Editing a nanobody against an adenylate/guanylate cyclase domain

The target is an adenylate/guanylate cyclase domain-containing protein from Alphaproteobacteria.

Target sequence: MIDAKPQRRLAAILAADVVGHSRLMGKDEEGTLAALTSHHVDLIEPCIAEHQGRLVKTTGDGLLVEFASVVDAVRCAVAVQEGMRPRNAEMPEDKQILF

Starting nanobody, numbered sequentially along the chain: QVQLVESGGGLVQAGGSLRLSCAVSGRTDNIIYMGWFRQAPGKEREFVATIRVLYGPTLYADSVKGRFTISRDTAKNMVFLQMNSLKIEDTALYYCAVTNRFYLIGEVPRGLYDYWGQGTQVTVSS

Every structure and binding effect described here is a computational prediction, not a measurement.

The first mutant changes the nanobody's Arg27 to Thr and Tyr33 to Asp, both in CDR1, and is predicted to be neutral. Neither it nor the starting nanobody settles into a reliable position on the target, so there are no contacts to compare. The starting sequence remains the working design.

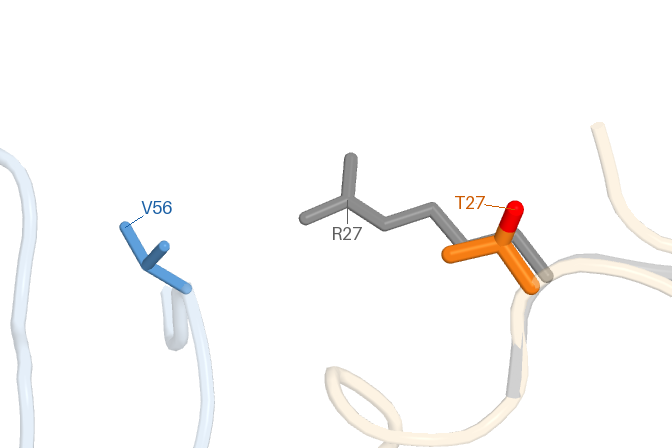
Binder Arg27 to Thr with target Val56, showing the old side chain in gray, the new one in orange and target residues in blue, as in all the close-ups. In every panel, a dashed line is a polar contact in that particular model; some don't hold up in repeat predictions, and the text doesn't count them.

Changing Arg27 to Pro in CDR1 and Tyr55 to Arg in CDR2 brings no predicted gain or loss. The binding mode is still undefined, so this says little about what either position would prefer within an interface. Neither edit is kept.

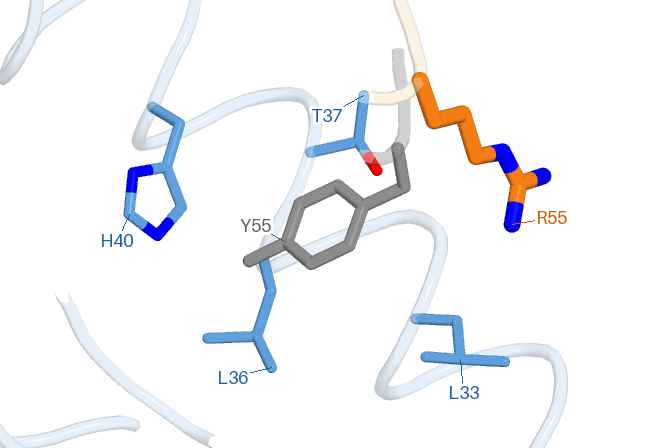
Binder Tyr55 to Arg with target Leu33, Leu36, Thr37 and His40.

Gly56 to Gln in CDR2, together with Asn100 to Ser in CDR3, gives a predicted gain. The nanobody now takes up a defined position, with the backbone of Ser100 hydrogen bonded to the backbone of Leu55 in a target strand. Gln56 makes no consistent contact. A small serine may help the loop approach the strand, and replacing glycine may stiffen CDR2, but the two effects cannot be separated. This mutant becomes the working design.

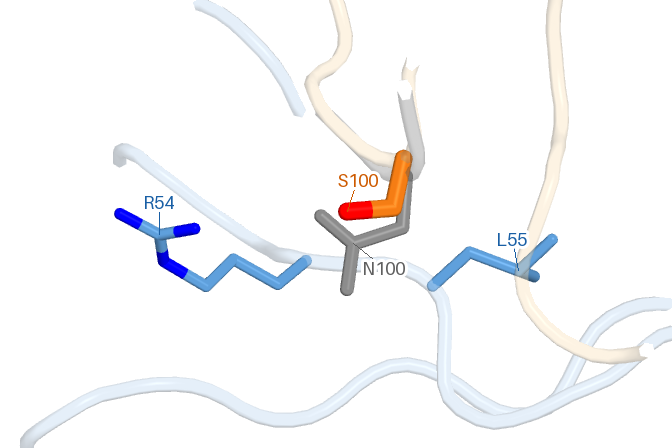
Binder Asn100 to Ser with target Arg54 and Leu55.

A mutant with Arg101 to Ser and Leu104 to Lys, both in CDR3, is predicted to bind about as well as the working design. Arg101 sits near target Arg54, placing two positive charges together, and serine replaces that pairing with a hydrogen bond. Lys104 rests on target Pro46, as the leucine does. The chemistry looks more complementary but brings no net advantage, and the edits are left behind.

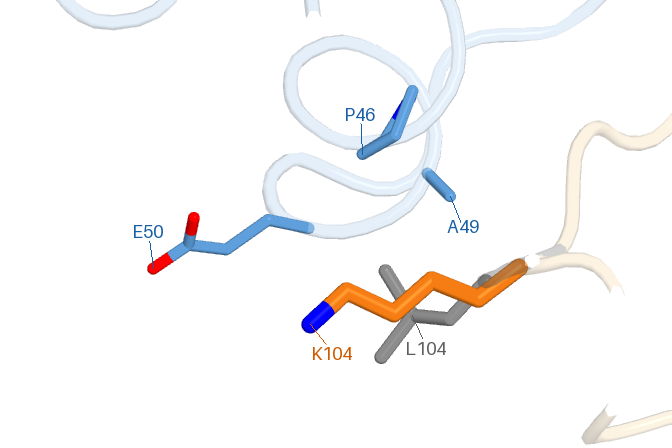
Binder Leu104 to Lys with target Pro46, Ala49 and Glu50.

Tyr55 to Ile in CDR2 and Tyr103 to Trp in CDR3 together cause a large predicted loss. In the working design, Tyr55 lies against target Leu33, Leu36, Thr37 and His40, while Tyr103 only grazes target Ala49. The mutant has no dependable binding mode. A short, branched isoleucine may fail to cover the surface that the flat ring spans, although the bulkier tryptophan could also be responsible. Both tyrosines stay.

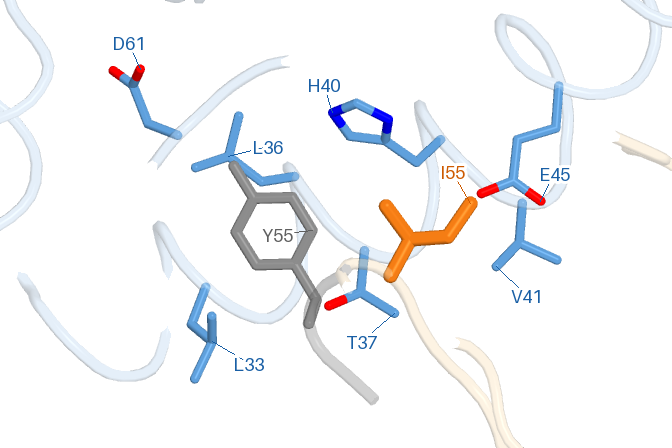
Binder Tyr55 to Ile with target residues including Leu33, Leu36, Thr37 and His40.

The next mutant combines Ile32 to Lys and Tyr33 to Thr in CDR1 with Phe102 to Leu and Leu104 to Phe in CDR3. It is a much poorer predicted binder, cannot be placed reliably, and is discarded. All four original residues touch the target. Ile32 meets target Leu55, Tyr33 packs against and hydrogen bonds to target Glu45, and Leu104 meets target Pro46. Phe102 nestles among target Glu45, Ile48, Ala49, Arg54, Leu55, Leu63 and Val65. Shrinking that side chain or putting a charge beside target Leu55 could each be costly, but no single edit can be blamed.

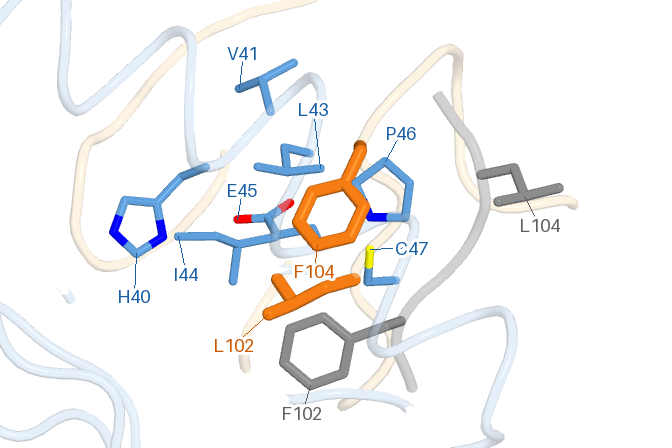
Binder Phe102 to Leu and Leu104 to Phe with target residues including His40, Val41, Glu45 and Pro46.

On its own, Arg101 to Ser is predicted to be strongly deleterious. Removing the positive charge next to target Arg54 might seem helpful, yet the defined binding mode disappears. The same edit is tolerated alongside Lys104, so arginine is not indispensable here. One possibility is that the loop needs to retain a positive charge, which Lys104 restores, but the contacts do not explain the difference. Arg101 stays.

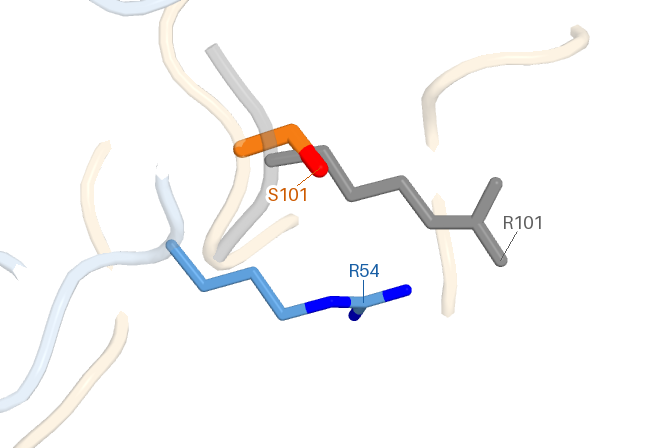
Binder Arg101 to Ser with target Arg54.

Pairing Ile32 to Val with Leu104 to Lys is predicted to be neutral. Valine is one carbon smaller than isoleucine and keeps the hydrophobic contact with target Leu55. Lys104 leaves target Pro46 and only brushes target Ala49 and Glu50, while the binder's Tyr55 picks up a hydrogen bond to target His40. These small shifts appear to balance, and the working design is unchanged.

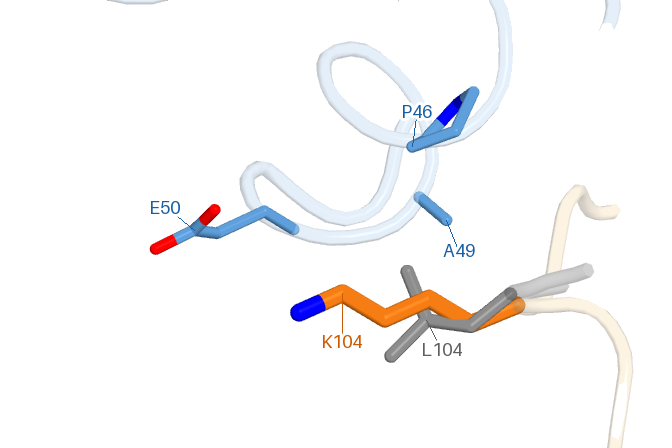
Binder Leu104 to Lys with target Pro46, Ala49 and Glu50.

Leu104 to Lys alone also yields no predicted change. The lysine lies against target Pro46, just as the leucine does. Lysine has a long hydrocarbon stem beneath its charged tip, which probably lets it stand in for leucine on this part of the helix. The edit is not adopted here.

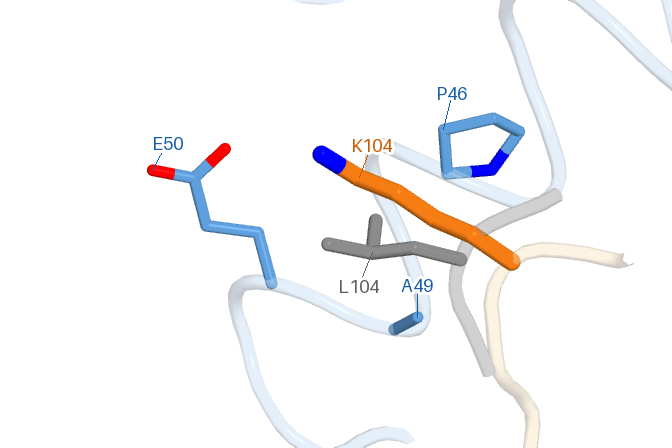
Binder Leu104 to Lys with target Pro46, Ala49 and Glu50.

Arg52 to Thr in CDR2, combined with Arg101 to Trp, Tyr103 to Pro and Ile105 to His in CDR3, produces a large predicted loss. The edits remove Arg52's salt bridge to target Glu45, Arg101's charge near target Arg54, Tyr103's light touch on target Ala49 and Ile105's hydrophobic contact with target Val41. Proline also restricts the backbone right beside the binder's Phe102. Any of these might explain why no clear binding mode survives, and none of the edits is kept.

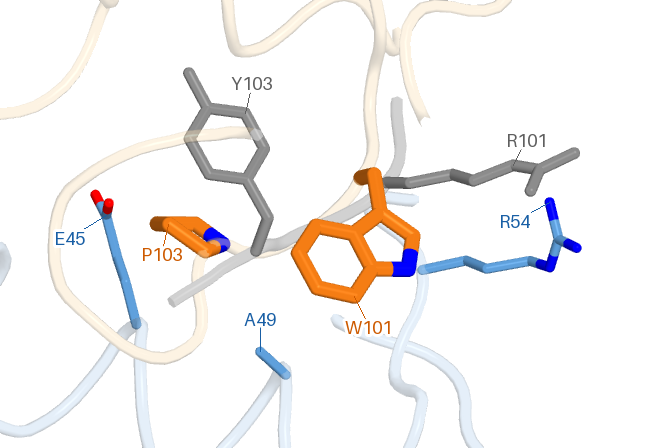
Binder Arg101 to Trp and Tyr103 to Pro with target Glu45, Ala49 and Arg54.

With Asn30 to Ile in CDR1 and Leu54 to Phe in CDR2, the nanobody is a far poorer predicted binder. In the working design, Asn30 rests on target Val56, and the binder's Leu54 fits against target His40 and Leu63. Both edits add hydrophobic surface, yet the mutant finds no reliable position and is dropped. The rigid ring may be too large for the leucine's space, or the branched isoleucine may disturb CDR1.

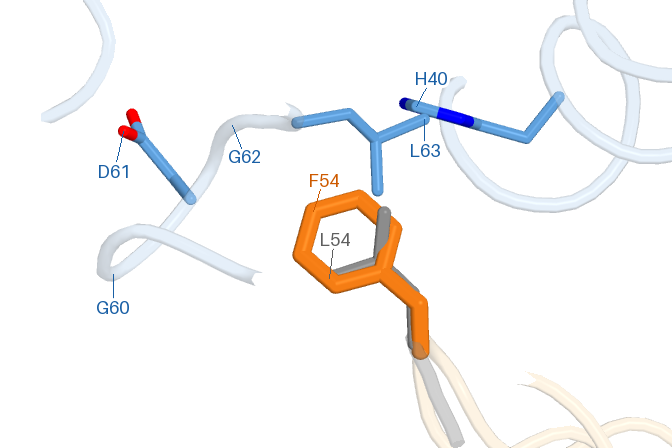
Binder Leu54 to Phe with target His40, Gly60, Asp61, Gly62 and Leu63.

The single edit Phe102 to Ser is predicted to be highly deleterious. The phenyl ring sits between a target helix, at Glu45, Ile48 and Ala49, and strand residues including target Leu55, Leu63 and Val65. A small polar serine cannot fill this largely hydrophobic pocket, and the complex loses its defined arrangement. Because nothing else changes, this is good evidence that Phe102 acts as an anchor, and it stays.

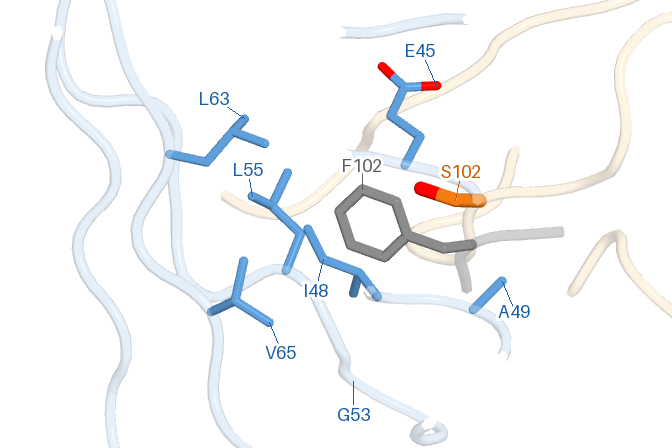
Binder Phe102 to Ser with target residues including Ile48, Ala49, Leu55, Leu63 and Val65.

Another mutant carries Arg27 to Leu in CDR1, with Ser100 to Val, Phe102 to Thr and Tyr103 to Phe in CDR3. The predicted loss is again large, with no trustworthy placement. Arg27 and Tyr103 make only glancing contacts, with target Val56 and Ala49 respectively. Threonine at 102 is the likeliest cause, given the result with serine, although a branched valine at 100 might also hinder the backbone bond to target Leu55. The working design stands.

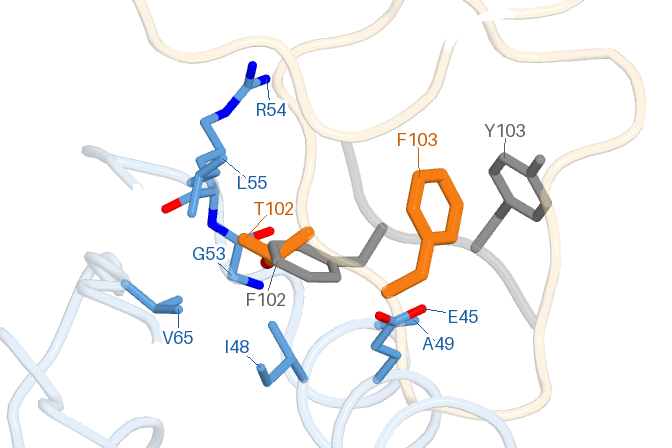
Binder Phe102 to Thr and Tyr103 to Phe with target residues including Ile48, Ala49, Leu55 and Val65.

Ile32 to Val and Leu104 to Lys, now joined by Glu107 to Gln and Leu112 to Asn in CDR3, make a better predicted binder. Val32 keeps the contact with target Leu55, and Lys104 now lies against target Glu50 and forms a salt bridge with it. Elsewhere, the binder's Tyr33 loses its hydrogen bond to target Glu45, and its Tyr55 loses contact with target Leu36.

The first two edits are neutral as a pair, so the gain appears to need one or both of the others, although positions 107 and 112 make no lasting target contact before or after. They may act indirectly, by reshaping CDR3 or by removing a negative charge that competes for the lysine. All four edits enter the working design.

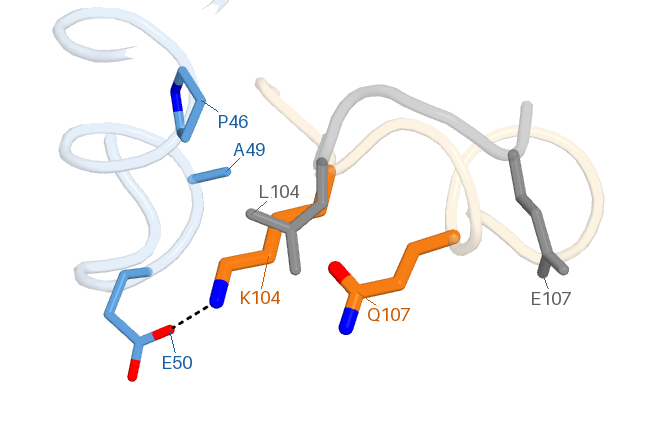
Binder Leu104 to Lys and Glu107 to Gln with target Pro46, Ala49 and Glu50.

Arg52 to Ser in CDR2 is predicted to be beneficial. In the current working design, Arg52 no longer has its salt bridge to target Glu45 and merely skims target Thr37. Serine makes no steady contact itself, but the binder's Leu54 now packs against target Glu45, and its Tyr55 gains a backbone hydrogen bond with the same residue. Removing a long, underused side chain probably lets its neighbors settle against the helix. The edit is carried forward.

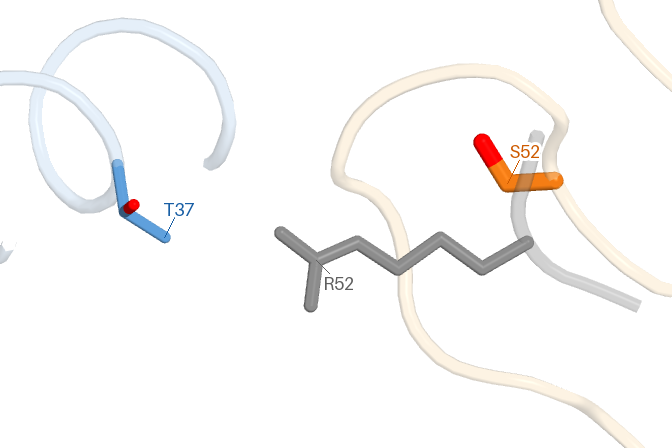
Binder Arg52 to Ser with target Thr37.

Changing Arg27 to Pro leaves predicted binding about where it is. Arg27 by now hydrogen bonds to the backbone of target Val56, and proline gives up that bond without making any regular contact of its own. The bond therefore seems to contribute little, perhaps because water can satisfy the same groups. The working design keeps its arginine.

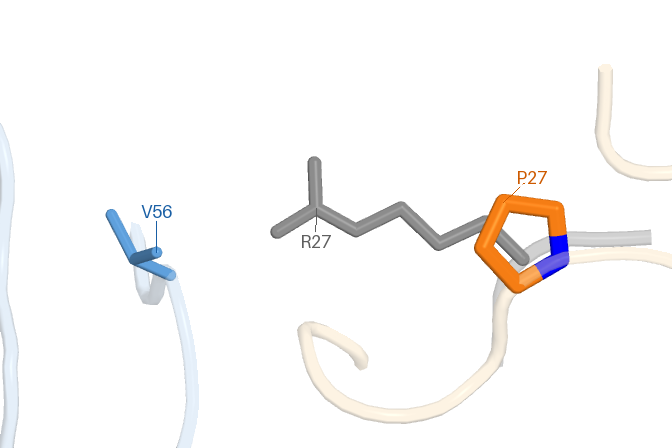
Binder Arg27 to Pro with target Val56.

Combining Arg27 to Pro and Ile31 to Val in CDR1 with Tyr55 to Asp in CDR2 and Phe102 to His in CDR3 leads to a large predicted loss. The mutant has no well-defined position and is set aside. Proline at 27 is tolerated alone, and Ile31 hardly touches target Leu55, so suspicion falls on the aromatic positions. Aspartate removes the ring lying on target Thr37 and His40 and brings a negative charge near target Glu45. Histidine keeps a ring at 102, but a smaller, polar one that probably suits the pocket less well.

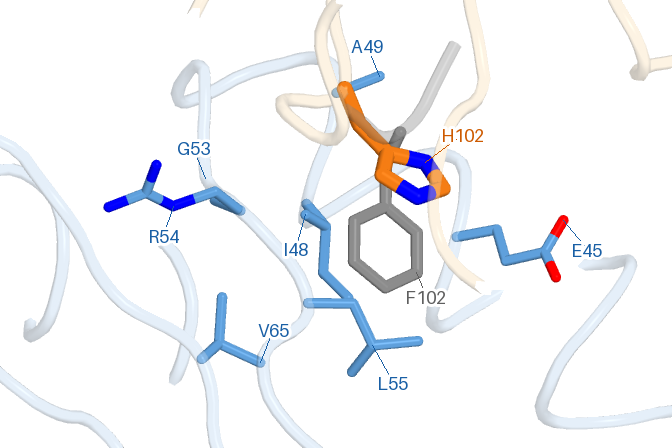
Binder Phe102 to His with target residues including Glu45, Ile48, Ala49, Leu55 and Val65.

The best design overall carries Ile32 to Val, Arg52 to Ser, Gly56 to Gln, Asn100 to Ser, Leu104 to Lys, Glu107 to Gln and Leu112 to Asn. It is a far better predicted binder than the starting nanobody, although confidence in its modelled interface is only moderate.

Its sequence is: QVQLVESGGGLVQAGGSLRLSCAVSGRTDNIVYMGWFRQAPGKEREFVATISVLYQPTLYADSVKGRFTISRDTAKNMVFLQMNSLKIEDTALYYCAVTSRFYKIGQVPRGNYDYWGQGTQVTVSS

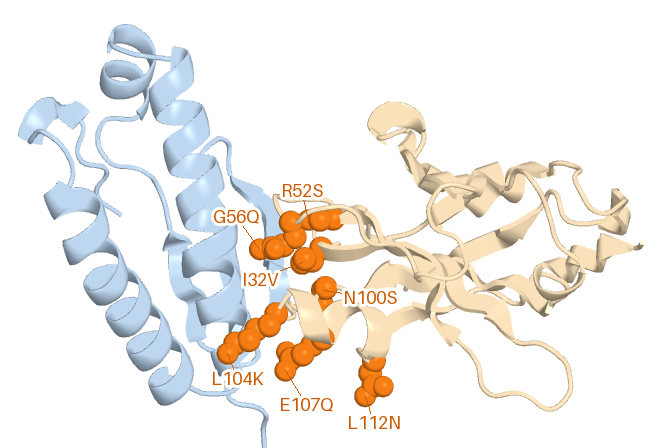
The whole final complex, with the target in pale blue, the binder in pale orange and the side chains that differ from the start as orange spheres.

Above all, the predictions favor a large hydrophobic ring at binder position 102, filling the pocket formed by target Glu45, Ile48, Ala49, Arg54, Leu55 and Val65. Backbone hydrogen bonds flank this anchor, from Phe102 to target Gly53 and from the small Ser100 to target Leu55. Binder Ser100 and Asp114 engage target Arg54 through a hydrogen bond and a salt bridge, and Lys104 pairs with target Glu50. In CDR1, either valine or isoleucine at 32 suits target Leu55, while Asn30 rests on target Val56.

In CDR2, the favored arrangement has Leu54 against target Glu45 and Leu63, the Tyr55 ring on target Thr37 and His40, and Gln56 hydrogen bonded to target Glu45 and the backbone of target Val41. A small residue at binder position 52 appears to make room for this fit.

The predictions argue against small or polar replacements for Phe102, and against changing Arg101 to serine without Lys104, despite the like charge nearby. Replacing Tyr55 or enlarging the binder's Leu54 also looks risky, though that evidence comes only from combined edits.